# Reading an antibody interface on ComFB

A lone tryptophan, followed by three arginines, marks a largely helical site on the competence protein ComFB from Alicyclobacillus. Our binder is an antibody Fv. Every structure here is computed, and every change in binding is a model's estimate rather than a measurement.

Target: MLVNVTELLVRHAMSEMEWRRRLPCDCEQCRDDVMALALNQLSPRYVSTDRGEAYVKAQYMNSQLQMDIVRELAVSLQRVANNPRHTGS

Starting binder: VH: QVQLQESGPGLVKPSETLSLTCTVSGYSIKFDDELGWIRQPPGKGLEWIGSILGVGVTDYNPSLKTRVTISVDTSKNQFSLKLSSVTAADTAVYYCARLISPFKFFIDEDDDDIDIWGQGTMVTVSS VL: QSALTQPPSASGSPGQSVTISCTGTSSGIGRFDYVSWYQQHPGKAPKLMIYETSKRASGVPDRFSGSKSGNTASLTVSGLQAEDEADYYCSSYAGVLPTVFGGGTKLTVL

Folding the sequences together gives this model.
Amino acid sequence: MLVNVTELLVRHAMSEMEWRRRLPCDCEQCRDDVMALALNQLSPRYVSTDRGEAYVKAQYMNSQLQMDIVRELAVSLQRVANNPRHTGS
Amino acid sequence: QVQLQESGPGLVKPSETLSLTCTVSGYSIKFDDELGWIRQPPGKGLEWIGSILGVGVTDYNPSLKTRVTISVDTSKNQFSLKLSSVTAADTAVYYCARLISPFKFFIDEDDDDIDIWGQGTMVTVSS
Amino acid sequence: QSALTQPPSASGSPGQSVTISCTGTSSGIGRFDYVSWYQQHPGKAPKLMIYETSKRASGVPDRFSGSKSGNTASLTVSGLQAEDEADYYCSSYAGVLPTVFGGGTKLTVL
């Protein structure tokens, strides 16, 4: 199975963050907007493996990718919080 | 033990820039730490100035945002505050702190540490 | 931006209970369980007492408790002691705004 490890890690980080405190709306559209903004600023990393195995490998990725993900998610949360969209864009 | 210590000039002239440094000891600043500056005018309440993540992302109090810069230097284990164009209204005790962070990456076994605050440093704005 | 409102003062006799309120908005305190309470003695830095609305920080006695109802968070100090005389501040996120502090409440032990 083809898996984008960067997307997998972004989804994991979003599940651990208390991002709802920074958003005016606790909806899937705001969450998807945050992830889309962050992913579009991050390099994809594709691997051909099982999703579970890819997730385990991703947890041992170097600290630079982890730092980049936190940075881009934090910037994206601030942008969405300041200009929330509930439909379209 | 983890300690935060403010340093910088205690007296600043009006219209100049207030500059403070917070030195962290007892651990290394992590990329997902939230590092904040809070002030308290004499006899008044606490005011959050702004915060910075270890990765360098800042967030500022809207009432101060045009005059505030917060930066972090992980190689020196320090973070700093600059407040430009000061007036007498900026006279306060300034605290640095490591705050409970809403941004954590992977598994957190016990990283919900309590806040850690510096002792505070008095900065007086006077001609 | 939204402020957190606290009474300027509160008082109680030793052994009694005192509750300090912190009122915010429905989009801030009303929506989220992220209220902190700080104790500050004169000349000292604030000390975190309660976080996430009701969790006691390490080393804080059980007689300090936190709760929330609607848009109002509450700090309750039971079994009041002389050393509890201090200023108390609540803090929280105010919706899309960054962290804010309440105006503070001076607790006097009579």

Numbering runs sequentially along each chain, without antibody-specific conventions. Each step is compared with the parent sequence, the best design so far.

## Step 1: heavy-chain p.Val55Asp and p.Phe105Gln

Q: Are p.Val55Asp and p.Phe105Gln a predicted upgrade?

A: No, a steep downgrade. In the parent, heavy-chain Val55 (CDR-H2) rests against target Met67 and Arg71, while Phe105 (CDR-H3) covers target Ala13, Gln66, Ile69 and Val70. The variant cannot be placed reliably. Polar groups may suit these greasy surfaces poorly, but either replacement could be responsible.

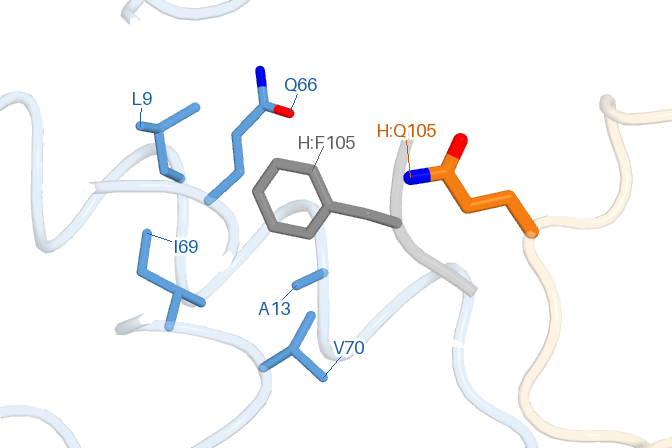
Heavy-chain p.Phe105Gln, overlaid on the earlier pose near target Ile69 and Val70, with the old side chain gray, the new orange and target residues blue. Dashes in these pictures mark polar contacts in a single prediction; the text goes by what most predictions agree on, which may be fewer bonds.

## Step 2: heavy-chain p.Val55Thr; light-chain p.Arg31His and p.Gly95Arg

Q: Would this triple variant be expected to bind less well than the parent?

A: Yes, far less well, and its pose is uncertain. Threonine keeps valine's shape but adds a hydroxyl. Light-chain Arg31 (CDR-L1) hydrogen-bonds to the target Pro24 backbone, which shorter histidine might not reach. Light-chain Gly95 (CDR-L3) grazes target Arg21 and Arg22, unwelcoming neighbours for another arginine. These effects cannot be separated.

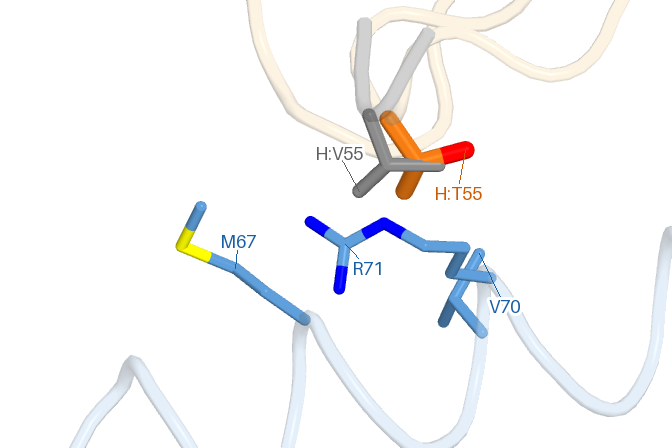
Heavy-chain p.Val55Thr, overlaid on the earlier pose near target Met67 and Arg71.

## Step 3: heavy-chain p.Phe31Ile, p.Phe105Trp and p.Phe106Tyr

Q: Which direction does predicted binding move with these three replacements?

A: Sharply downward. Heavy-chain Phe31 (CDR-H1) lies against target Gln66, Met67 and Val70, and Phe106 against target His12, Gln59 and Gln66. With Phe105, they surround that Gln66. Reshaping all three may spoil the fit, though no trustworthy pose shows how.

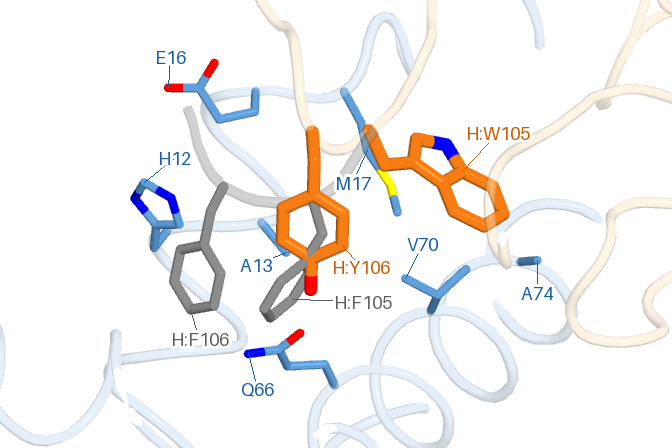
Heavy-chain p.Phe105Trp and p.Phe106Tyr, overlaid on the earlier pose near target His12, Gln66 and Val70.

## Step 4: light-chain p.Tyr34Phe

Q: Which direction does computed affinity move with p.Tyr34Phe?

A: Downward. Light-chain Tyr34 (CDR-L1) leans on target Arg21. Only a hydroxyl is removed, yet the placement becomes unreliable. The parent's contacts do not explain why.

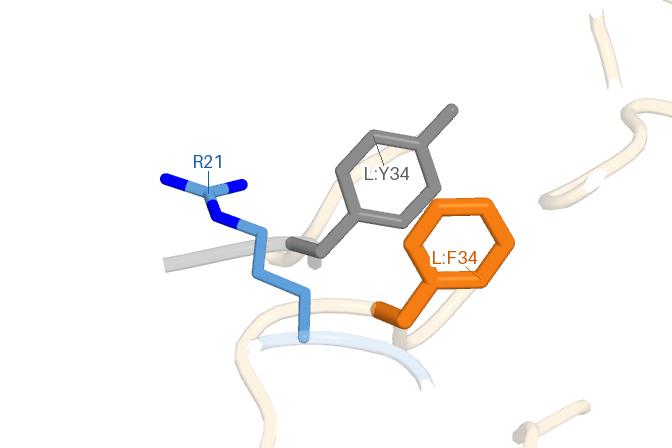
Light-chain p.Tyr34Phe beside target Arg21.

## Step 5: heavy-chain p.Phe103Val and p.Phe105His

Q: How would you characterise the modelled effect of p.Phe103Val with p.Phe105His?

A: Very unfavourable: binding suffers. Heavy-chain Phe103 (CDR-H3) nestles against target Met17, Ala74 and Leu77. Valine offers less surface, and histidine brings polarity to position 105. Either might explain why no dependable pose emerges.

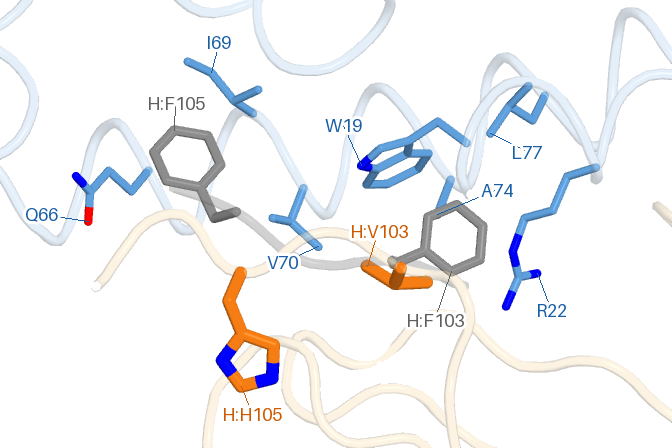
Heavy-chain p.Phe103Val and p.Phe105His near target Ile69, Val70, Ala74 and Leu77.

## Step 6: heavy-chain p.Phe106Leu; light-chain p.Arg31Met

Q: Might you tell me whether p.Phe106Leu and p.Arg31Met make a weaker predicted binder?

A: Yes, much weaker, with doubtful docking. Leucine removes the ring beside target His12 and Gln59, while methionine's side chain cannot donate a hydrogen bond to target Pro24. Both losses could matter.

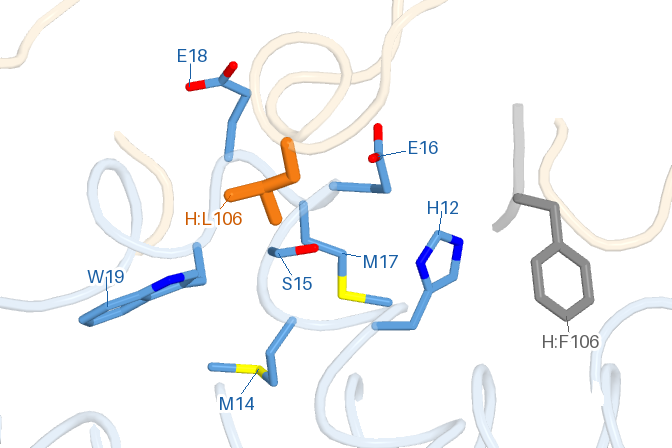
Heavy-chain p.Phe106Leu, overlaid on the earlier pose near target His12 and Glu16.

## Step 7: heavy-chain p.Phe103Leu

Q: Is p.Phe103Leu a predicted upgrade?

A: No, a large downgrade, and the pose is unsettled. Leucine is still hydrophobic, so the patch at target Met17, Ala74 and Leu77 seems to need phenylalanine's size or flat face too.

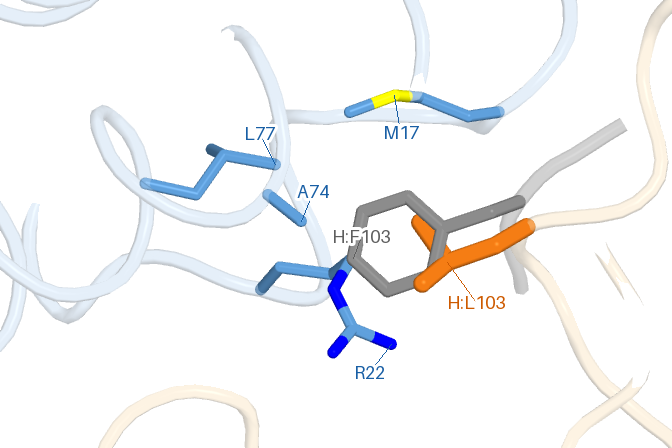
Heavy-chain p.Phe103Leu near target Met17, Ala74 and Leu77.

## Step 8: heavy-chain p.Ile100Arg

Q: Would p.Ile100Arg be expected to bind less well than the parent?

A: No, it would bind better. Heavy-chain Ile100 (CDR-H3) has no consistent target partner, whereas arginine forms a salt bridge with target Glu18. That attraction apparently outweighs the like charge of nearby target Arg21. This variant becomes the parent sequence, with some CDR-H3 contacts rearranged.

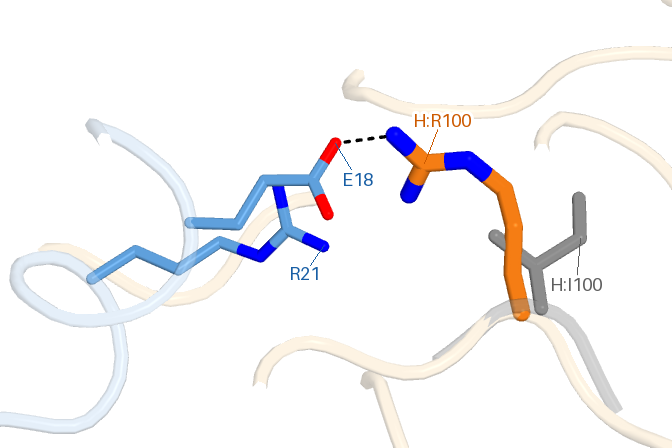
Heavy-chain p.Ile100Arg with target Glu18 and Arg21.

## Step 9: heavy-chain p.Phe106Gly

Q: Which direction does predicted binding move with p.Phe106Gly?

A: Downward. Heavy-chain Phe106 now rests on target Gln59, which glycine scarcely reaches. Heavy-chain Pro102 and Lys104 gain contacts with target Arg21 and Trp19 respectively, but heavy-chain Ile107 leaves target Glu16. Losing the ring probably costs packing and loosens the loop.

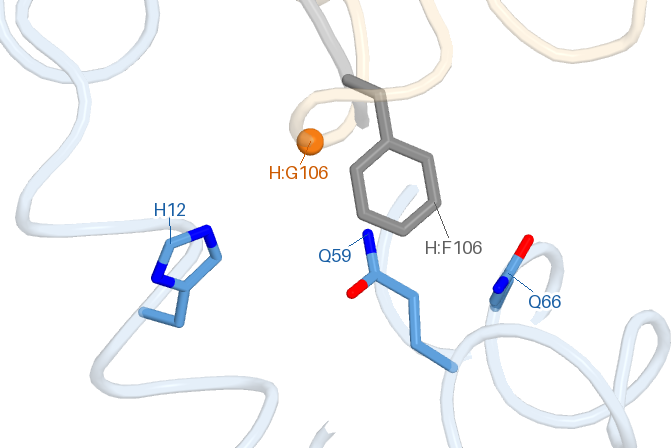
Heavy-chain p.Phe106Gly near target His12, Gln59 and Gln66.

## Step 10: heavy-chain p.Ile107Phe

Q: Which direction does computed affinity move with p.Ile107Phe?

A: Downward. Heavy-chain Ile107 (CDR-H3) touches target Glu16, while phenylalanine meets target Gln59 instead. Light-chain Arg31 also loses its hydrogen bond, by now to the target Leu23 backbone, suggesting that the larger ring shifts the wider fit.

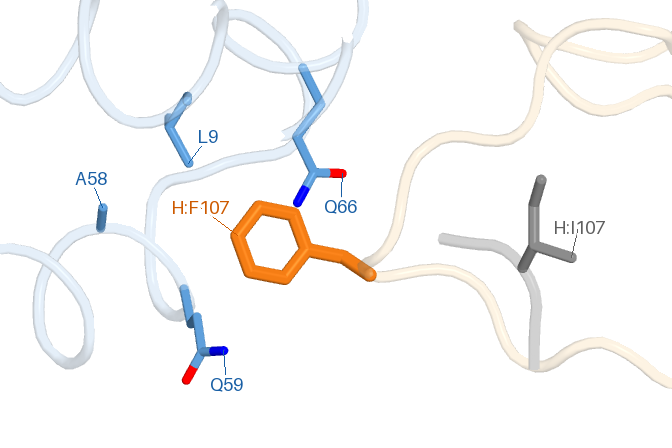
Heavy-chain p.Ile107Phe near target Ala58 and Gln59, with the old binder overlaid on the new pose.

## Step 11: heavy-chain p.Phe105Leu; light-chain p.Pro98Gly

Q: How would you characterise the modelled effect of p.Phe105Leu with p.Pro98Gly?

A: Favourable: binding improves, and both are carried forward. Leucine keeps target Gln66, Ile69 and Val70 but cedes target Leu9 to heavy-chain Phe106, which also gains target Tyr55. The heavy-chain Lys104 backbone hydrogen-bonds to target Trp19, while heavy-chain Pro102 leaves target Glu18. A smaller hydrophobe may let the loop settle. Light-chain position 98 (CDR-L3) has no lasting contact either way, but could contribute indirectly.

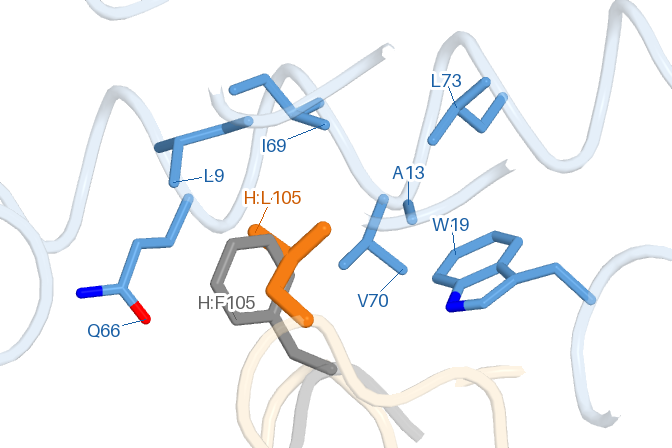
Heavy-chain p.Phe105Leu near target Leu9, Gln66, Ile69 and Val70.

## Step 12: heavy-chain p.Phe103Arg

Q: Might you tell me whether p.Phe103Arg makes a weaker predicted binder?

A: Yes, weaker. Heavy-chain Phe103 now lies against target Trp19 and Arg22; arginine merely brushes target Glu16. Heavy-chain Lys104 loses its hydrogen bond, and heavy-chain Leu105 slides from target Gln66 and Ile69 toward Ala13 and Trp19. The ring appears to anchor its neighbours.

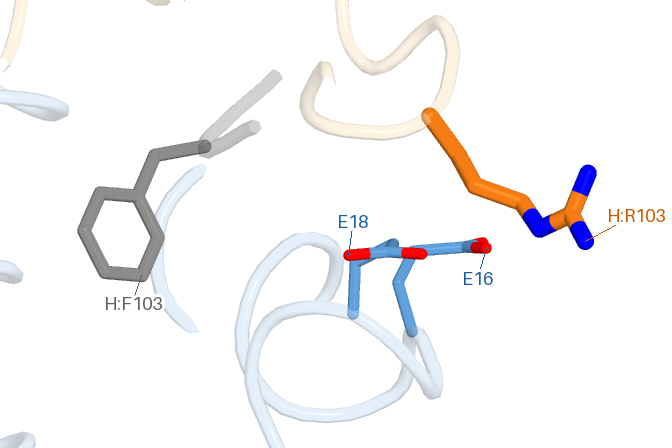
Heavy-chain p.Phe103Arg near target Glu16 and Glu18, with the old binder overlaid on the new pose.

## Step 13: heavy-chain p.Val55Phe

Q: Is p.Val55Phe a predicted upgrade?

A: No, a severe downgrade, with no credible placement. A ring may be too bulky where valine meets target Met67 and Arg71. Since the variants carrying aspartate and threonine also fare badly, this spot plausibly prefers something both small and nonpolar.

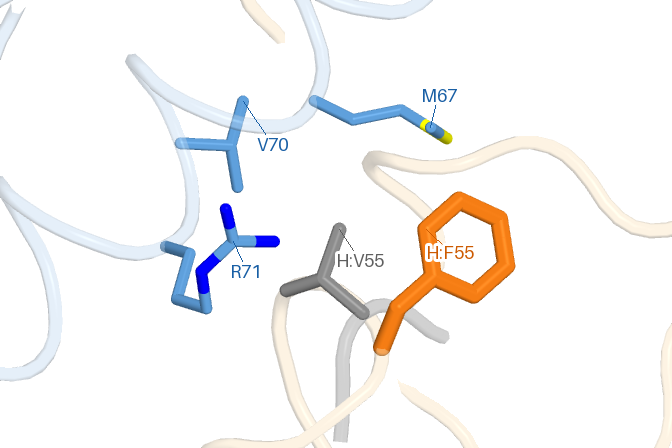
Heavy-chain p.Val55Phe near target Met67, Val70 and Arg71.

## Step 14: heavy-chain p.Asp59Glu and p.Pro102Val; light-chain p.Tyr93Ala

Q: Would this triple variant be expected to bind less well than the parent?

A: No, it would bind better, and it becomes the parent sequence. Heavy-chain Asp59 (CDR-H2) only skims target Gln78; the longer glutamate hydrogen-bonds to it. Heavy-chain Val102 (CDR-H3) meets target Glu18, where proline has no stable contact. Light-chain Ala93 (CDR-L3) keeps target Arg22 but gives up tyrosine's hydrogen bond and packing with target Arg21.

The gain comes despite heavy-chain Asp32 leaving target Val70 and the loss of two salt bridges, heavy-chain Glu34 to target Arg22 and heavy-chain Arg100 to target Glu18. No single replacement can take the credit.

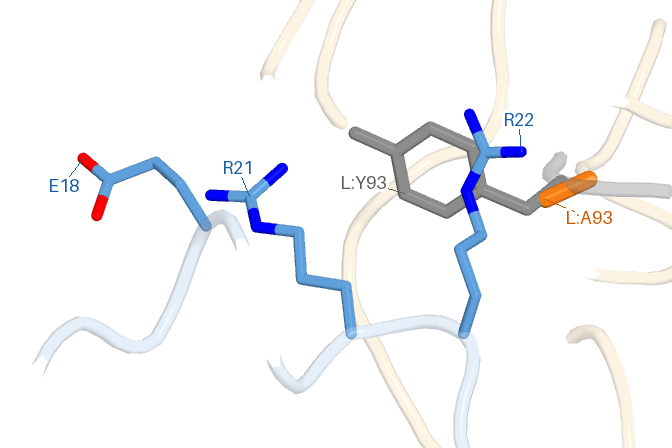
Light-chain p.Tyr93Ala near target Glu18, Arg21 and Arg22.

## Step 15: light-chain p.Asp33Asn

Q: Which direction does predicted binding move with p.Asp33Asn?

A: Nowhere; it stays about flat, and the parent is retained. Light-chain Asp33 (CDR-L1) has only glancing contact with target Arg21, and asparagine has no regular partner. The charge seems to contribute little.

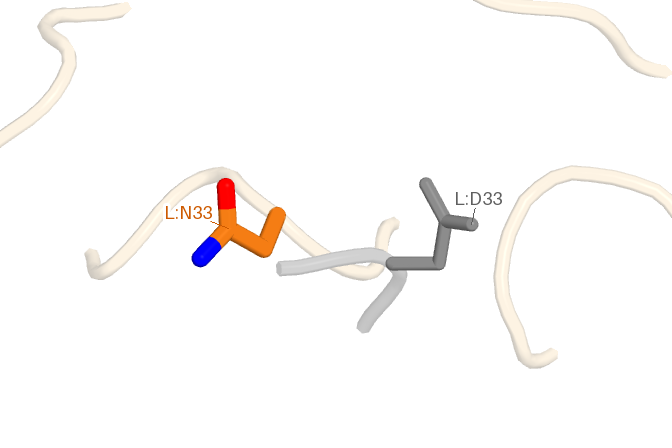
Light-chain p.Asp33Asn, with no target residue near enough to draw.

## Step 16: heavy-chain p.Val57Ile; light-chain p.Gly95Tyr and p.Val96His

Q: Which direction does computed affinity move with these three replacements?

A: Steeply downward. Heavy-chain Ile57 (CDR-H2) keeps valine's contacts with target Arg71, Ala74 and Val75. However, light-chain positions 95 and 96 both lose backbone hydrogen bonds to target Arg22. Tyrosine reaches target Pro24 and Ala81, while histidine abandons target Leu77 and Gln78.

Heavy-chain Glu59 trades target Gln78 for a salt bridge with target Arg22, and heavy-chain Arg100 regains its bridge, without rescuing the design. Disruption of CDR-L3 is a plausible cause, though it is not isolated.

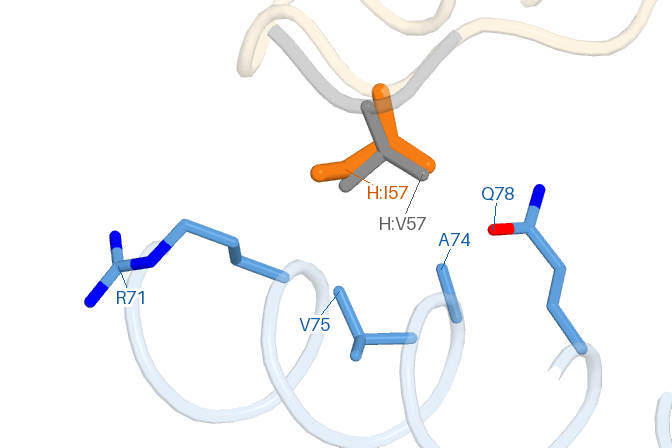
Heavy-chain p.Val57Ile near target Arg71, Ala74 and Val75.

## Step 17: heavy-chain p.Lys30Ala

Q: How would you characterise the modelled effect of p.Lys30Ala?

A: Neutral: binding is essentially unaltered, and the parent stays. Neither side chain at this CDR-H1 position holds a target contact, so there is probably little to lose.

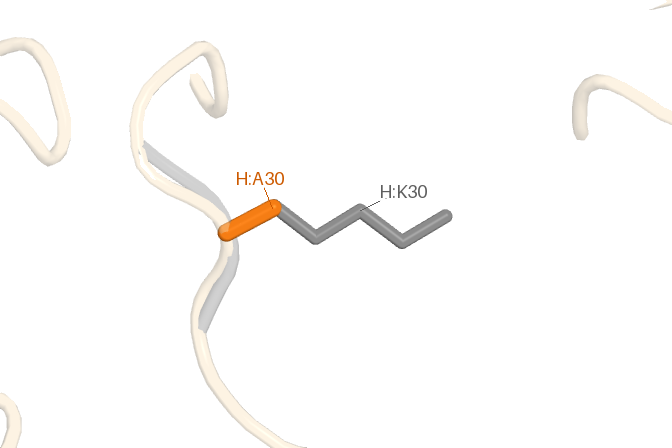
Heavy-chain p.Lys30Ala, with no target residue within drawing range.

## What ComFB wants from a binder

The best design is that of step 14, with heavy-chain p.Asp59Glu, p.Ile100Arg, p.Pro102Val and p.Phe105Leu, and light-chain p.Tyr93Ala and p.Pro98Gly. It is predicted to bind far better than the start, with a confidently modelled interface.

Final binder: VH: QVQLQESGPGLVKPSETLSLTCTVSGYSIKFDDELGWIRQPPGKGLEWIGSILGVGVTEYNPSLKTRVTISVDTSKNQFSLKLSSVTAADTAVYYCARLRSVFKLFIDEDDDDIDIWGQGTMVTVSS VL: QSALTQPPSASGSPGQSVTISCTGTSSGIGRFDYVSWYQQHPGKAPKLMIYETSKRASGVPDRFSGSKSGNTASLTVSGLQAEDEADYYCSSAAGVLGTVFGGGTKLTVL

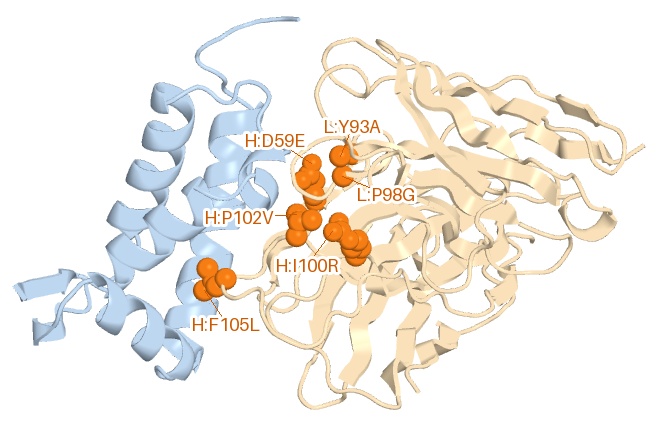
The final complex, with the target pale blue, the binder pale orange and side chains that differ from the start as orange spheres.

The predictions favour hydrophobic side chains of the right size. Heavy-chain Phe31, Val55, Val57 and Leu105 line the target helix from Gln66 to Val75. Rings are preferred at heavy-chain 103, against target Trp19, and at 106, against target Leu9, Tyr55, Ala58, Gln59 and Gln66.

Around that core, the favoured design hydrogen-bonds to target Gln78 through heavy-chain Glu59 and the Thr58 backbone, and to target Trp19 through the heavy-chain Lys104 backbone. Light-chain Gly95 and Val96 hold target Arg22 with their backbones, light-chain Arg31 bonds to the target Leu23 backbone, and light-chain Glu52 pairs with target Arg21. Arginine is favoured over isoleucine at heavy-chain 100, although its salt bridge does not persist.

The predictions discourage extra bulk at heavy-chain 55 and 107, and giving up heavy-chain Phe103 or Phe106 or light-chain Tyr34. More tentatively, they argue against polar groups at heavy-chain 55 and 105 and large side chains at light-chain 95 and 96. Extra salt bridges alone do not ensure better predicted binding.